Client: How does a minibinder grip a surface where greasy helical side chains lie among charged ones? My target is the transcriptional regulator CymR: MKLSTRSRYGTRLIFELALKFGKGPIYLKDISKSGDISLKYLGQLIIPLRAAGIVKSSRGARGGYYLARNPKSIKLSEIINILEGPINIVGCIQKPDTCNKNKSCTARFFWKKVNDIFYKSLEDITMQDMLNRYNHLNS

My starting binder is: GPEVPEVVVEGLEELADFIRFAYRGVQDLFAEMDNSPSNEEAIERLRALVERLRREVEVYRRRNVYPKILEVMEFVIEELEKLVRVLEERAREQ

Structure prediction before any mutation:
């Protein structure tokens, strides 16, 4: 399944906030400039991210935005799930009763392992991991 | 500049495509085996799939895909190799 431009821009938005974590609120127009995302589209993305508790606002609509939690605790899986919903990689794991007495049942355990490690990798990637790589590449 | 979030998201899309390609190859093979099962043919085709996936991983490695993505791709290949060994063992029991 292809991830939408919503996931790409939403991940960039959260990353821009992570770059400034602990340095006070940031206006969306400044994120629009640094992230190269239209202000109108940022306004659409921020709504579900704020509703999910990933970002907070300061002084209502005129204030800025900031991460509600440390980048170490913000998983890439959370951002993608908020913006895309659940990702389904393989079909046979969701239909266990379709495997009856053939060689395809032998593969079900294998695909469960593969599916589990895929989702674990989404949970193991945090905004802090991205910050660490960014800082390394810029030093 | 470093486009870290974009590289990570692109890597996840590539990993999902990699897994789905492997899945389709295995499932198509098992569907053929159910109709006219020949374990030797299935084993050879599965080995060919593994070799193709290994070549794809090397392409991703040279493009410096996010390291966690490569780890998962390698895990998928390792698990496919285990599946090959299971099928080889069953073929000897026939």
């Amino acid at each position: 399944m292809k991830l939408s431009t919503r996931s790409r821009y939403g991940t960039r938005l959260i990353f821009e906030l992570a770059l400034k974590f602990g340095k006070g609120p940031i206006y969306l127009k400044d994120i629009s400039k640094s992230g190269d995302i239209s202000l109108k589209y940022l306004g659409q993305l921020i709504i579900p991210l704020r509703a999910a508790g990933i970002v907070k606002s300061s002084r209502g609509a005129r204030g800025g935005y900031y991460l509600a939690r440390n980048p170490k605790s913000i998983k890439l899986s959370e951002i993608i799930n908020i913006l895309e919903g659940p990702i389904n990689i393989v079909g046979c794991i969701q239909k266990p009763d379709t495997c009856n007495k053939n060689k395809s049942c032998t593969a079900r355990f294998f695909w469960k392992k593969v599916n589990d490690i895929f989702y674990k990798s989404l949970e193991d990637i945090t905004m802090q991991d991205m910050l660490n790589r960014y800082n390394h590449l810029n030093s | 500049g470093p486009e870290v979030p974009e590289v990570v998201v692109e890597g996840l899309e590539e990993l999902a495509d990699f897994i789905r390609f492997a899945y389709r190859g295995v499932q198509d093979l098992f569907a053929e085996m159910d109709n006219s099962p020949s374990n030797e043919e299935a084993i050879e085709r599965l080995r060919a799939l593994v070799e193709r996936l290994r070549r794809e991983v090397e392409v991703y490695r040279r493009r410096n895909v996010y390291p966690k993505i490569l780890e998962v791709m390698e895990f998928v290949i390792e698990e496919l190799e285990k599946l090959v060994r299971v099928l080889e063992e069953r073929a000897r029991e026939q």

Consultant: It has to cover the nonpolar patches while leaving charges paired or in water. All structures and outcomes here are computed, not measured.

Client: What about Y23→Q with R90→E? Y23 touches target V90, C92 and W111, and R90 hydrogen-bonds to target T106.

Consultant: The variant scores level with the start, which remains the baseline. Q23 keeps only W111, and E90 grazes target K103. New bonds from binder K68 may offset the losses.

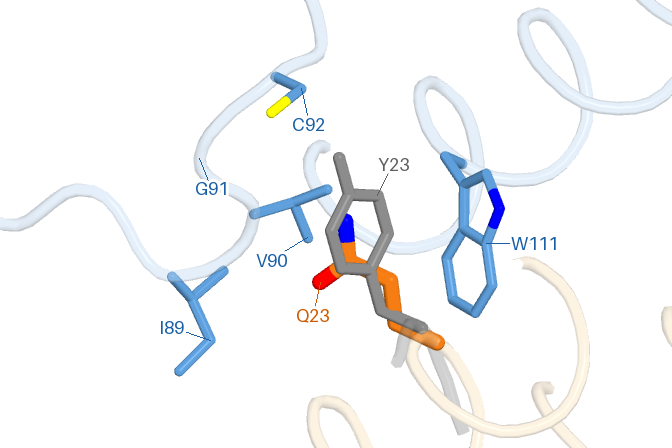
Y23→Q near target V90, C92 and W111, with the old side chain gray, the new one orange and target residues blue. Throughout, dashed lines are the polar contacts of just the one model drawn; the description keeps to bonds found in a majority of the models.

Client: And D34→G, where aspartate hydrogen-bonds to target N102?

Consultant: Predicted affinity holds steady. Glycine makes no lasting contact, so that bond seems dispensable. The baseline stays.

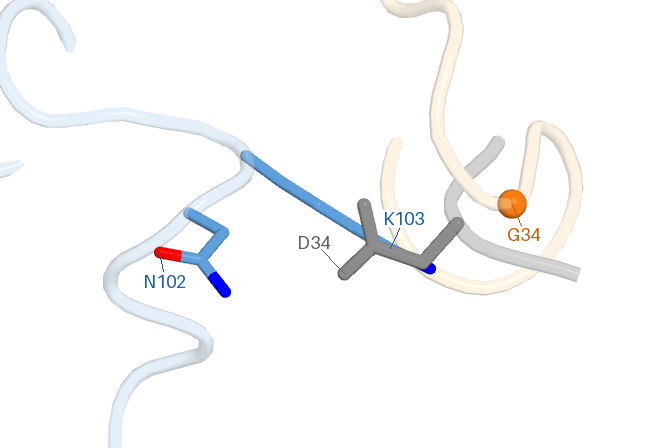
D34→G near target N102 and K103.

Client: Take E10→D with V72→T. E10 has no steady partner, and V72 rests on target I117.

Consultant: Predicted binding is stronger, and this becomes the baseline. D10 forms a salt bridge with target R8. T72, similar to valine in shape, keeps I117 and adds a hydrogen bond to target S121. Either new pairing could be responsible.

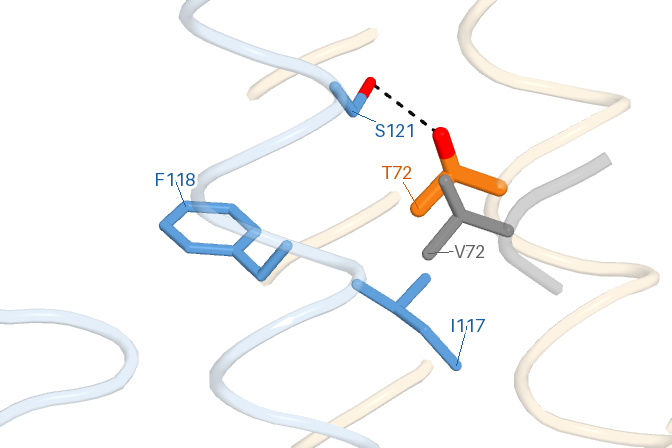
V72→T beside target I117, F118 and S121.

Client: What of P5→V with E6→D? P5 lies against target T11, R12, F15 and M130, while E6 pairs with R12.

Consultant: It scores about the same, so neither is kept. V5 covers the same residues, and D6 pairs with target R8 as well as R12. Both apparently preserve the existing chemistry.

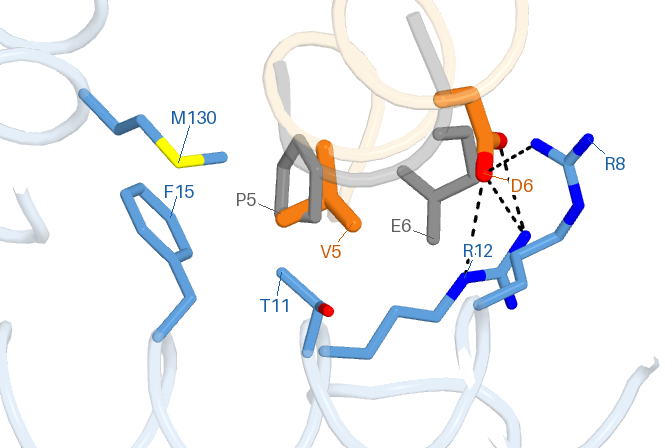
P5→V and E6→D among target R8, T11, R12, F15 and M130.

Client: Suppose E3→Q and D34→L? E3 only brushes target R12, and D34 now has no steady contact.

Consultant: Predicted affinity barely moves, and the baseline stands. Q3 still brushes R12 and L34 finds no partner, so little seems at stake in this pose.

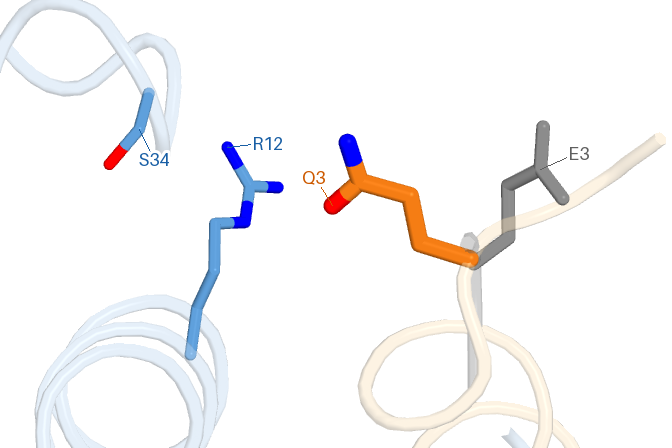
E3→Q near target R12 and S34.

Client: How about V76→T? The valine contacts target V114.

Consultant: This variant scores above the baseline and replaces it. T76 only skims target I117, but binder L12 and A16 now meet target F118, and binder E3 forms a salt bridge with target R12. The benefit is probably indirect, through a subtly different seating.

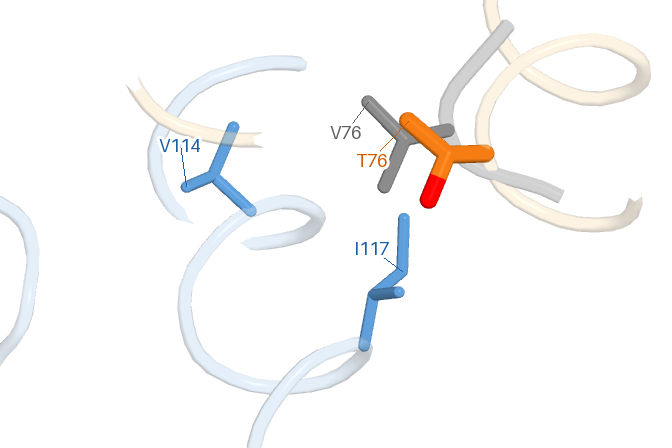
V76→T near target V114 and I117.

Client: And Q27→D, at a glutamine lying on target W111?

Consultant: Predicted binding is essentially unchanged. The shorter aspartate hardly reaches W111, suggesting this contact contributes little. Q27 stays.

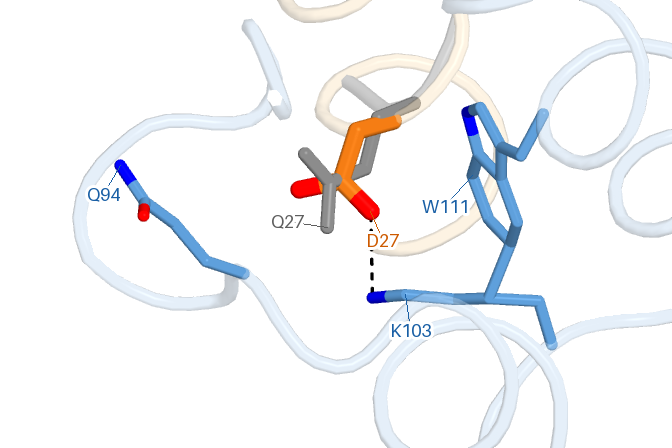
Q27→D near target Q94, K103 and W111.

Client: What happens with L12→Q? Leucine sits among target L3, L76, F118 and L122.

Consultant: It scores far below the baseline, with no reliable pose predicted. Burying an amide in this oily pocket would likely cost hydrogen bonds to water without replacing them.

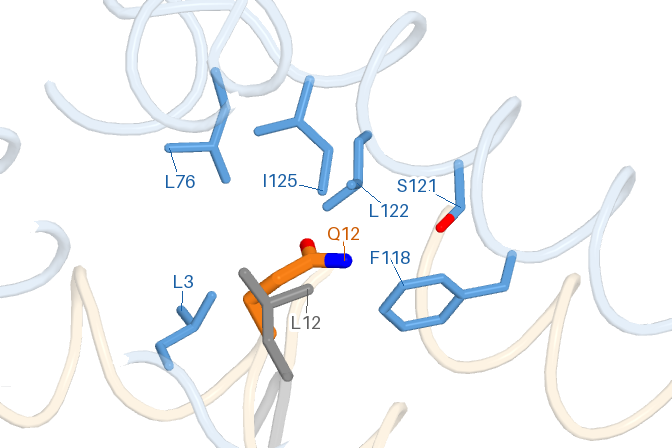
L12→Q amid target L3, L76, F118 and L122.

Client: Consider Y66→H. This loop tyrosine touches target I125, D129 and R133, hydrogen-bonding to D129's side chain and backbone.

Consultant: Predicted affinity falls sharply. Histidine retains I125 and the side-chain bond to D129, but loses R133 and the backbone bond. The smaller ring probably cannot span them all.

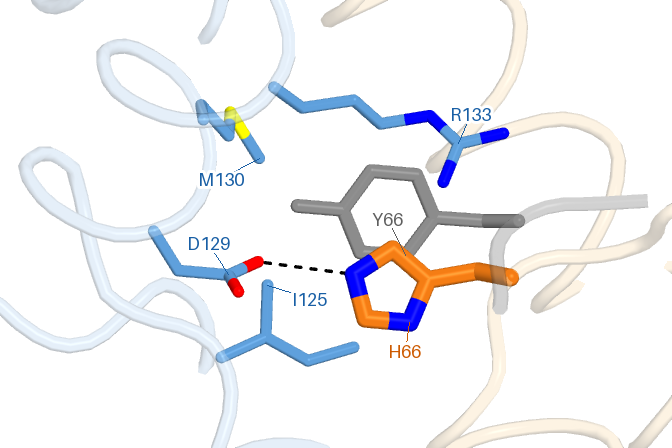
Y66→H beside target I125, D129 and R133.

Client: What about A16→I with D17→N? A16 touches target M1, I89 and F118, and D17 hydrogen-bonds to M1's backbone.

Consultant: The pair scores on a par with the baseline and is not adopted. I16 adds target I87, and N17 keeps the bond. There seems to be room for more bulk, though neighboring contacts slip.

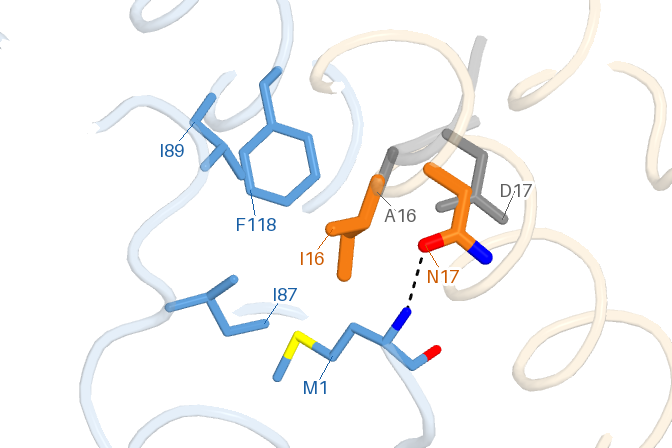
A16→I and D17→N near target M1, I87, I89 and F118.

Client: And M33→E, where methionine just grazes target K103?

Consultant: Predicted binding is much weaker. E33 has no stable partner, while binder L12 and A16 lose target F118. The slight original contact doesn't explain so large an effect.

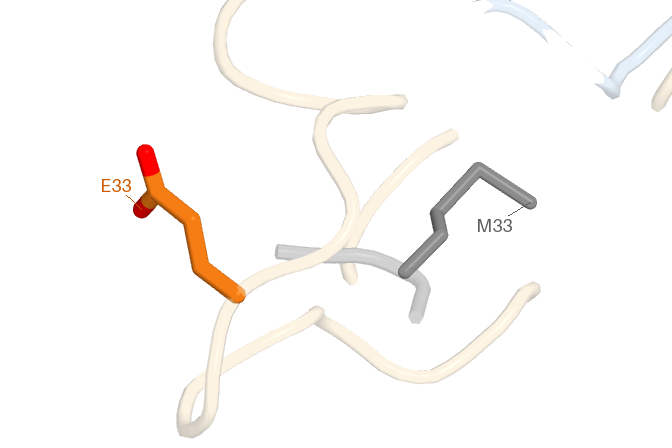
M33→E with the old binder overlaid on the new pose and no target residue close enough to draw.

Client: Take V9→L with P67→R. V9 touches target L3, R8 and T11, and P67 touches target R133.

Consultant: That scores below the baseline. L9 additionally reaches target L76, but R67 loses its contact, and binder P5 leaves target T11 and R12. Crowding by leucine or repulsion between the arginines could be responsible.

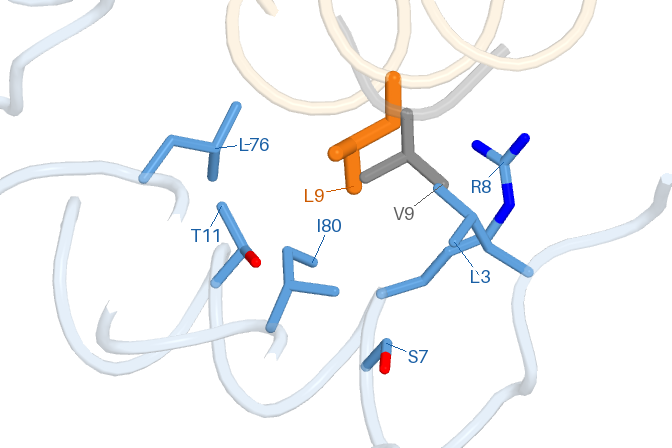
V9→L among target L3, R8, T11 and L76.

Client: What of K68→N? Lysine touches target I125, forms a salt bridge with target D129 and hydrogen-bonds to target D124's backbone.

Consultant: Predicted affinity falls steeply. Asparagine keeps only I125, presumably lacking both the reach and the charge for this acidic patch.

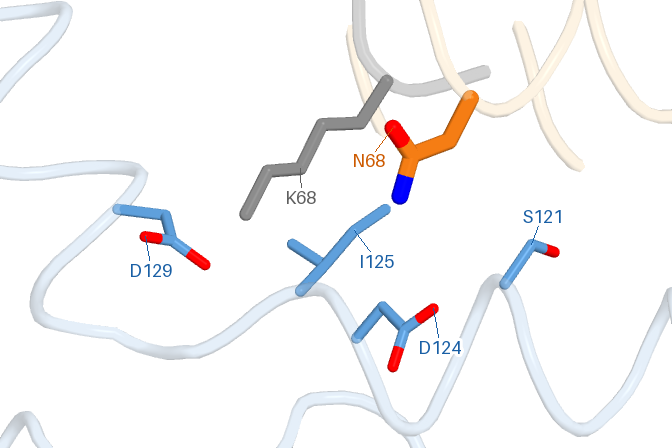
K68→N beside target D124, I125 and D129.

Client: How about D10→W, at the aspartate paired with target R8?

Consultant: The variant scores far below the baseline. Tryptophan finds no steady contact, and binder E3 also loses its bridge to target R12. The starting glutamate was unpaired too, so the ring's bulk may add to the cost of the lost charge.

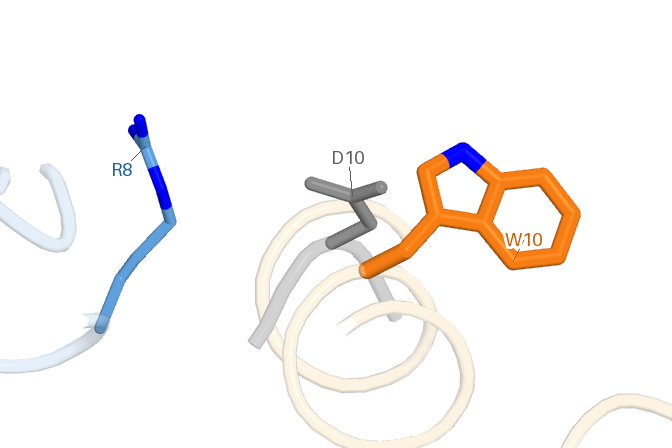
D10→W near target R8.

Client: Suppose V9→D with F30→H? V9 sits against target L3, R8 and T11, and F30 against target T106.

Consultant: Predicted binding is far weaker, and the pose shifts. D9 pairs with target R8 and R12 but abandons L3 and T11. H30 moves to target K103, S104 and A107. New polar bonds apparently fail to repay the disturbed packing, though neither replacement can be singled out.

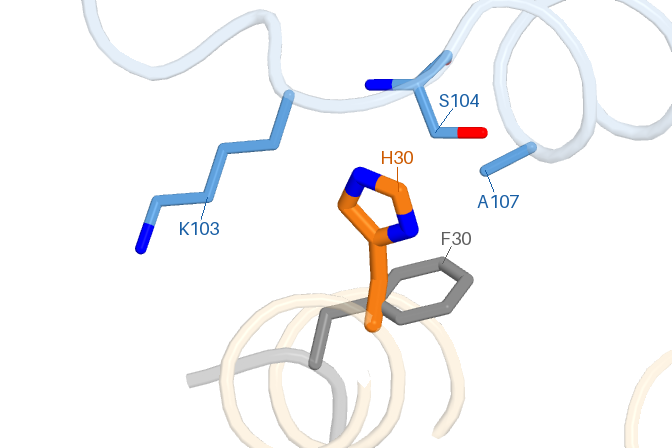
F30→H near target K103, S104 and A107, with the old binder overlaid on the new pose.

Client: And D34→E with E79→L? D34 now touches target K103, and E79 forms a salt bridge with target K113.

Consultant: Predicted affinity drops a long way. E34 has no lasting contact, while L79 meets target F110, K113, V114 and I117. Since earlier variants tolerate changes at binder position 34, losing E79's charge pair is the likelier cause, though it isn't isolated.

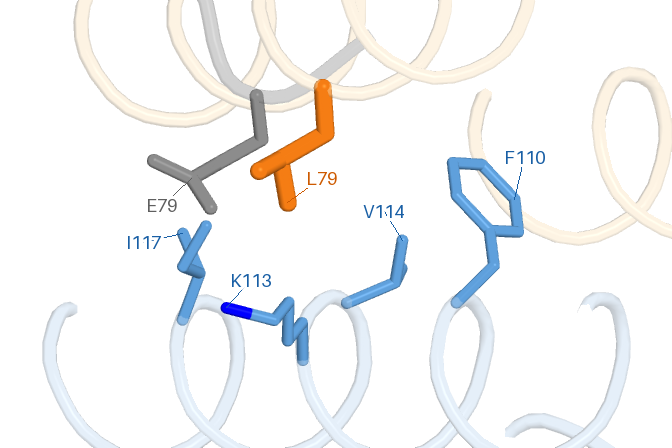
E79→L among target F110, K113, V114 and I117.

Client: What about L12→I, in the pocket of target L3, L76, F118 and L122?

Consultant: It scores far below the baseline. Isoleucine touches the same residues, but binder I19 loses target I117 and binder Y23 loses target F110. Branching nearer the backbone may disturb the helix's seating. Taken with glutamine, this suggests that both shape and nonpolarity matter.

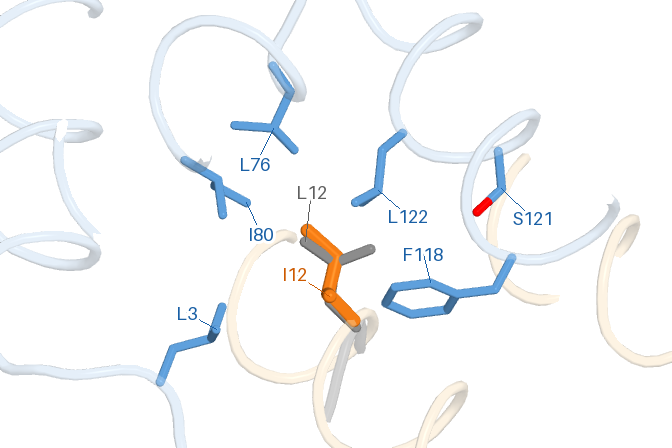
L12→I amid target L3, L76, F118 and L122.

Client: And E3→M, where glutamate now pairs with target R12?

Consultant: Predicted binding is much weaker. Methionine merely brushes R12, and contacts with target F118 loosen. The lost salt bridge is a plausible cause, since the tolerated glutamine belongs to an earlier baseline without that bridge.

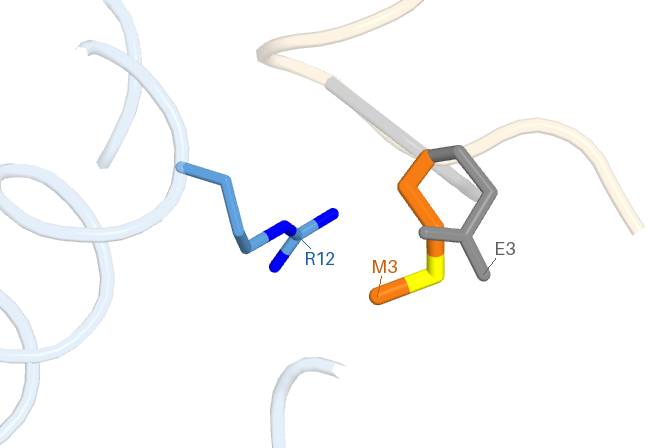
E3→M near target R12.

Client: Which design comes out best?

Consultant: The one carrying E10→D, V72→T and V76→T, which scores far above the start and has a confidently predicted interface: GPEVPEVVVDGLEELADFIRFAYRGVQDLFAEMDNSPSNEEAIERLRALVERLRREVEVYRRRNVYPKILETMEFTIEELEKLVRVLEERAREQ

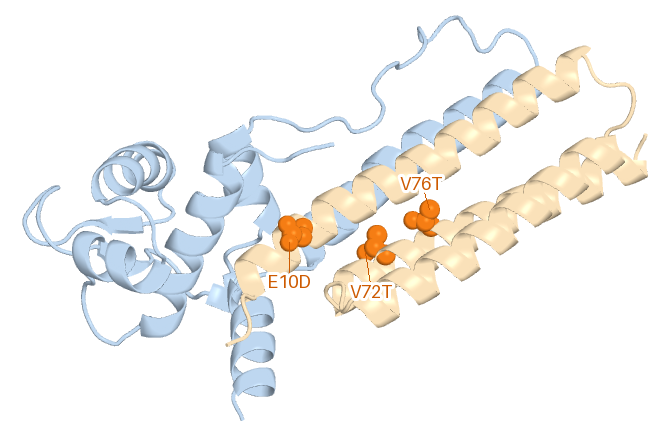
The final complex, with the target pale blue, the binder pale orange and side chains differing from the start as orange spheres.

Client: So what does this target want from a binder?

Consultant: The predictions favor a nonpolar center with well-placed charges around it. Binder L12 fills the pocket of target L3, L76, F118 and L122, flanked by binder V9, A16 and I19. Acidic binder residues at 3, 6, 10 and 13 face target R8 and R12, and binder E79 pairs with target K113. Binder Y66 and K68 supply a long aromatic and a long positive side chain around target D129. Threonine is favored at binder position 76 and, alongside D10, at 72, where it bonds to target S121.

Binder positions 23, 27 and 34 appear more forgiving. The predictions argue against changing the shape or polarity of binder L12, shortening its Y66 or K68, putting glutamate at its position 33, or trading established salt bridges for hydrophobic bulk.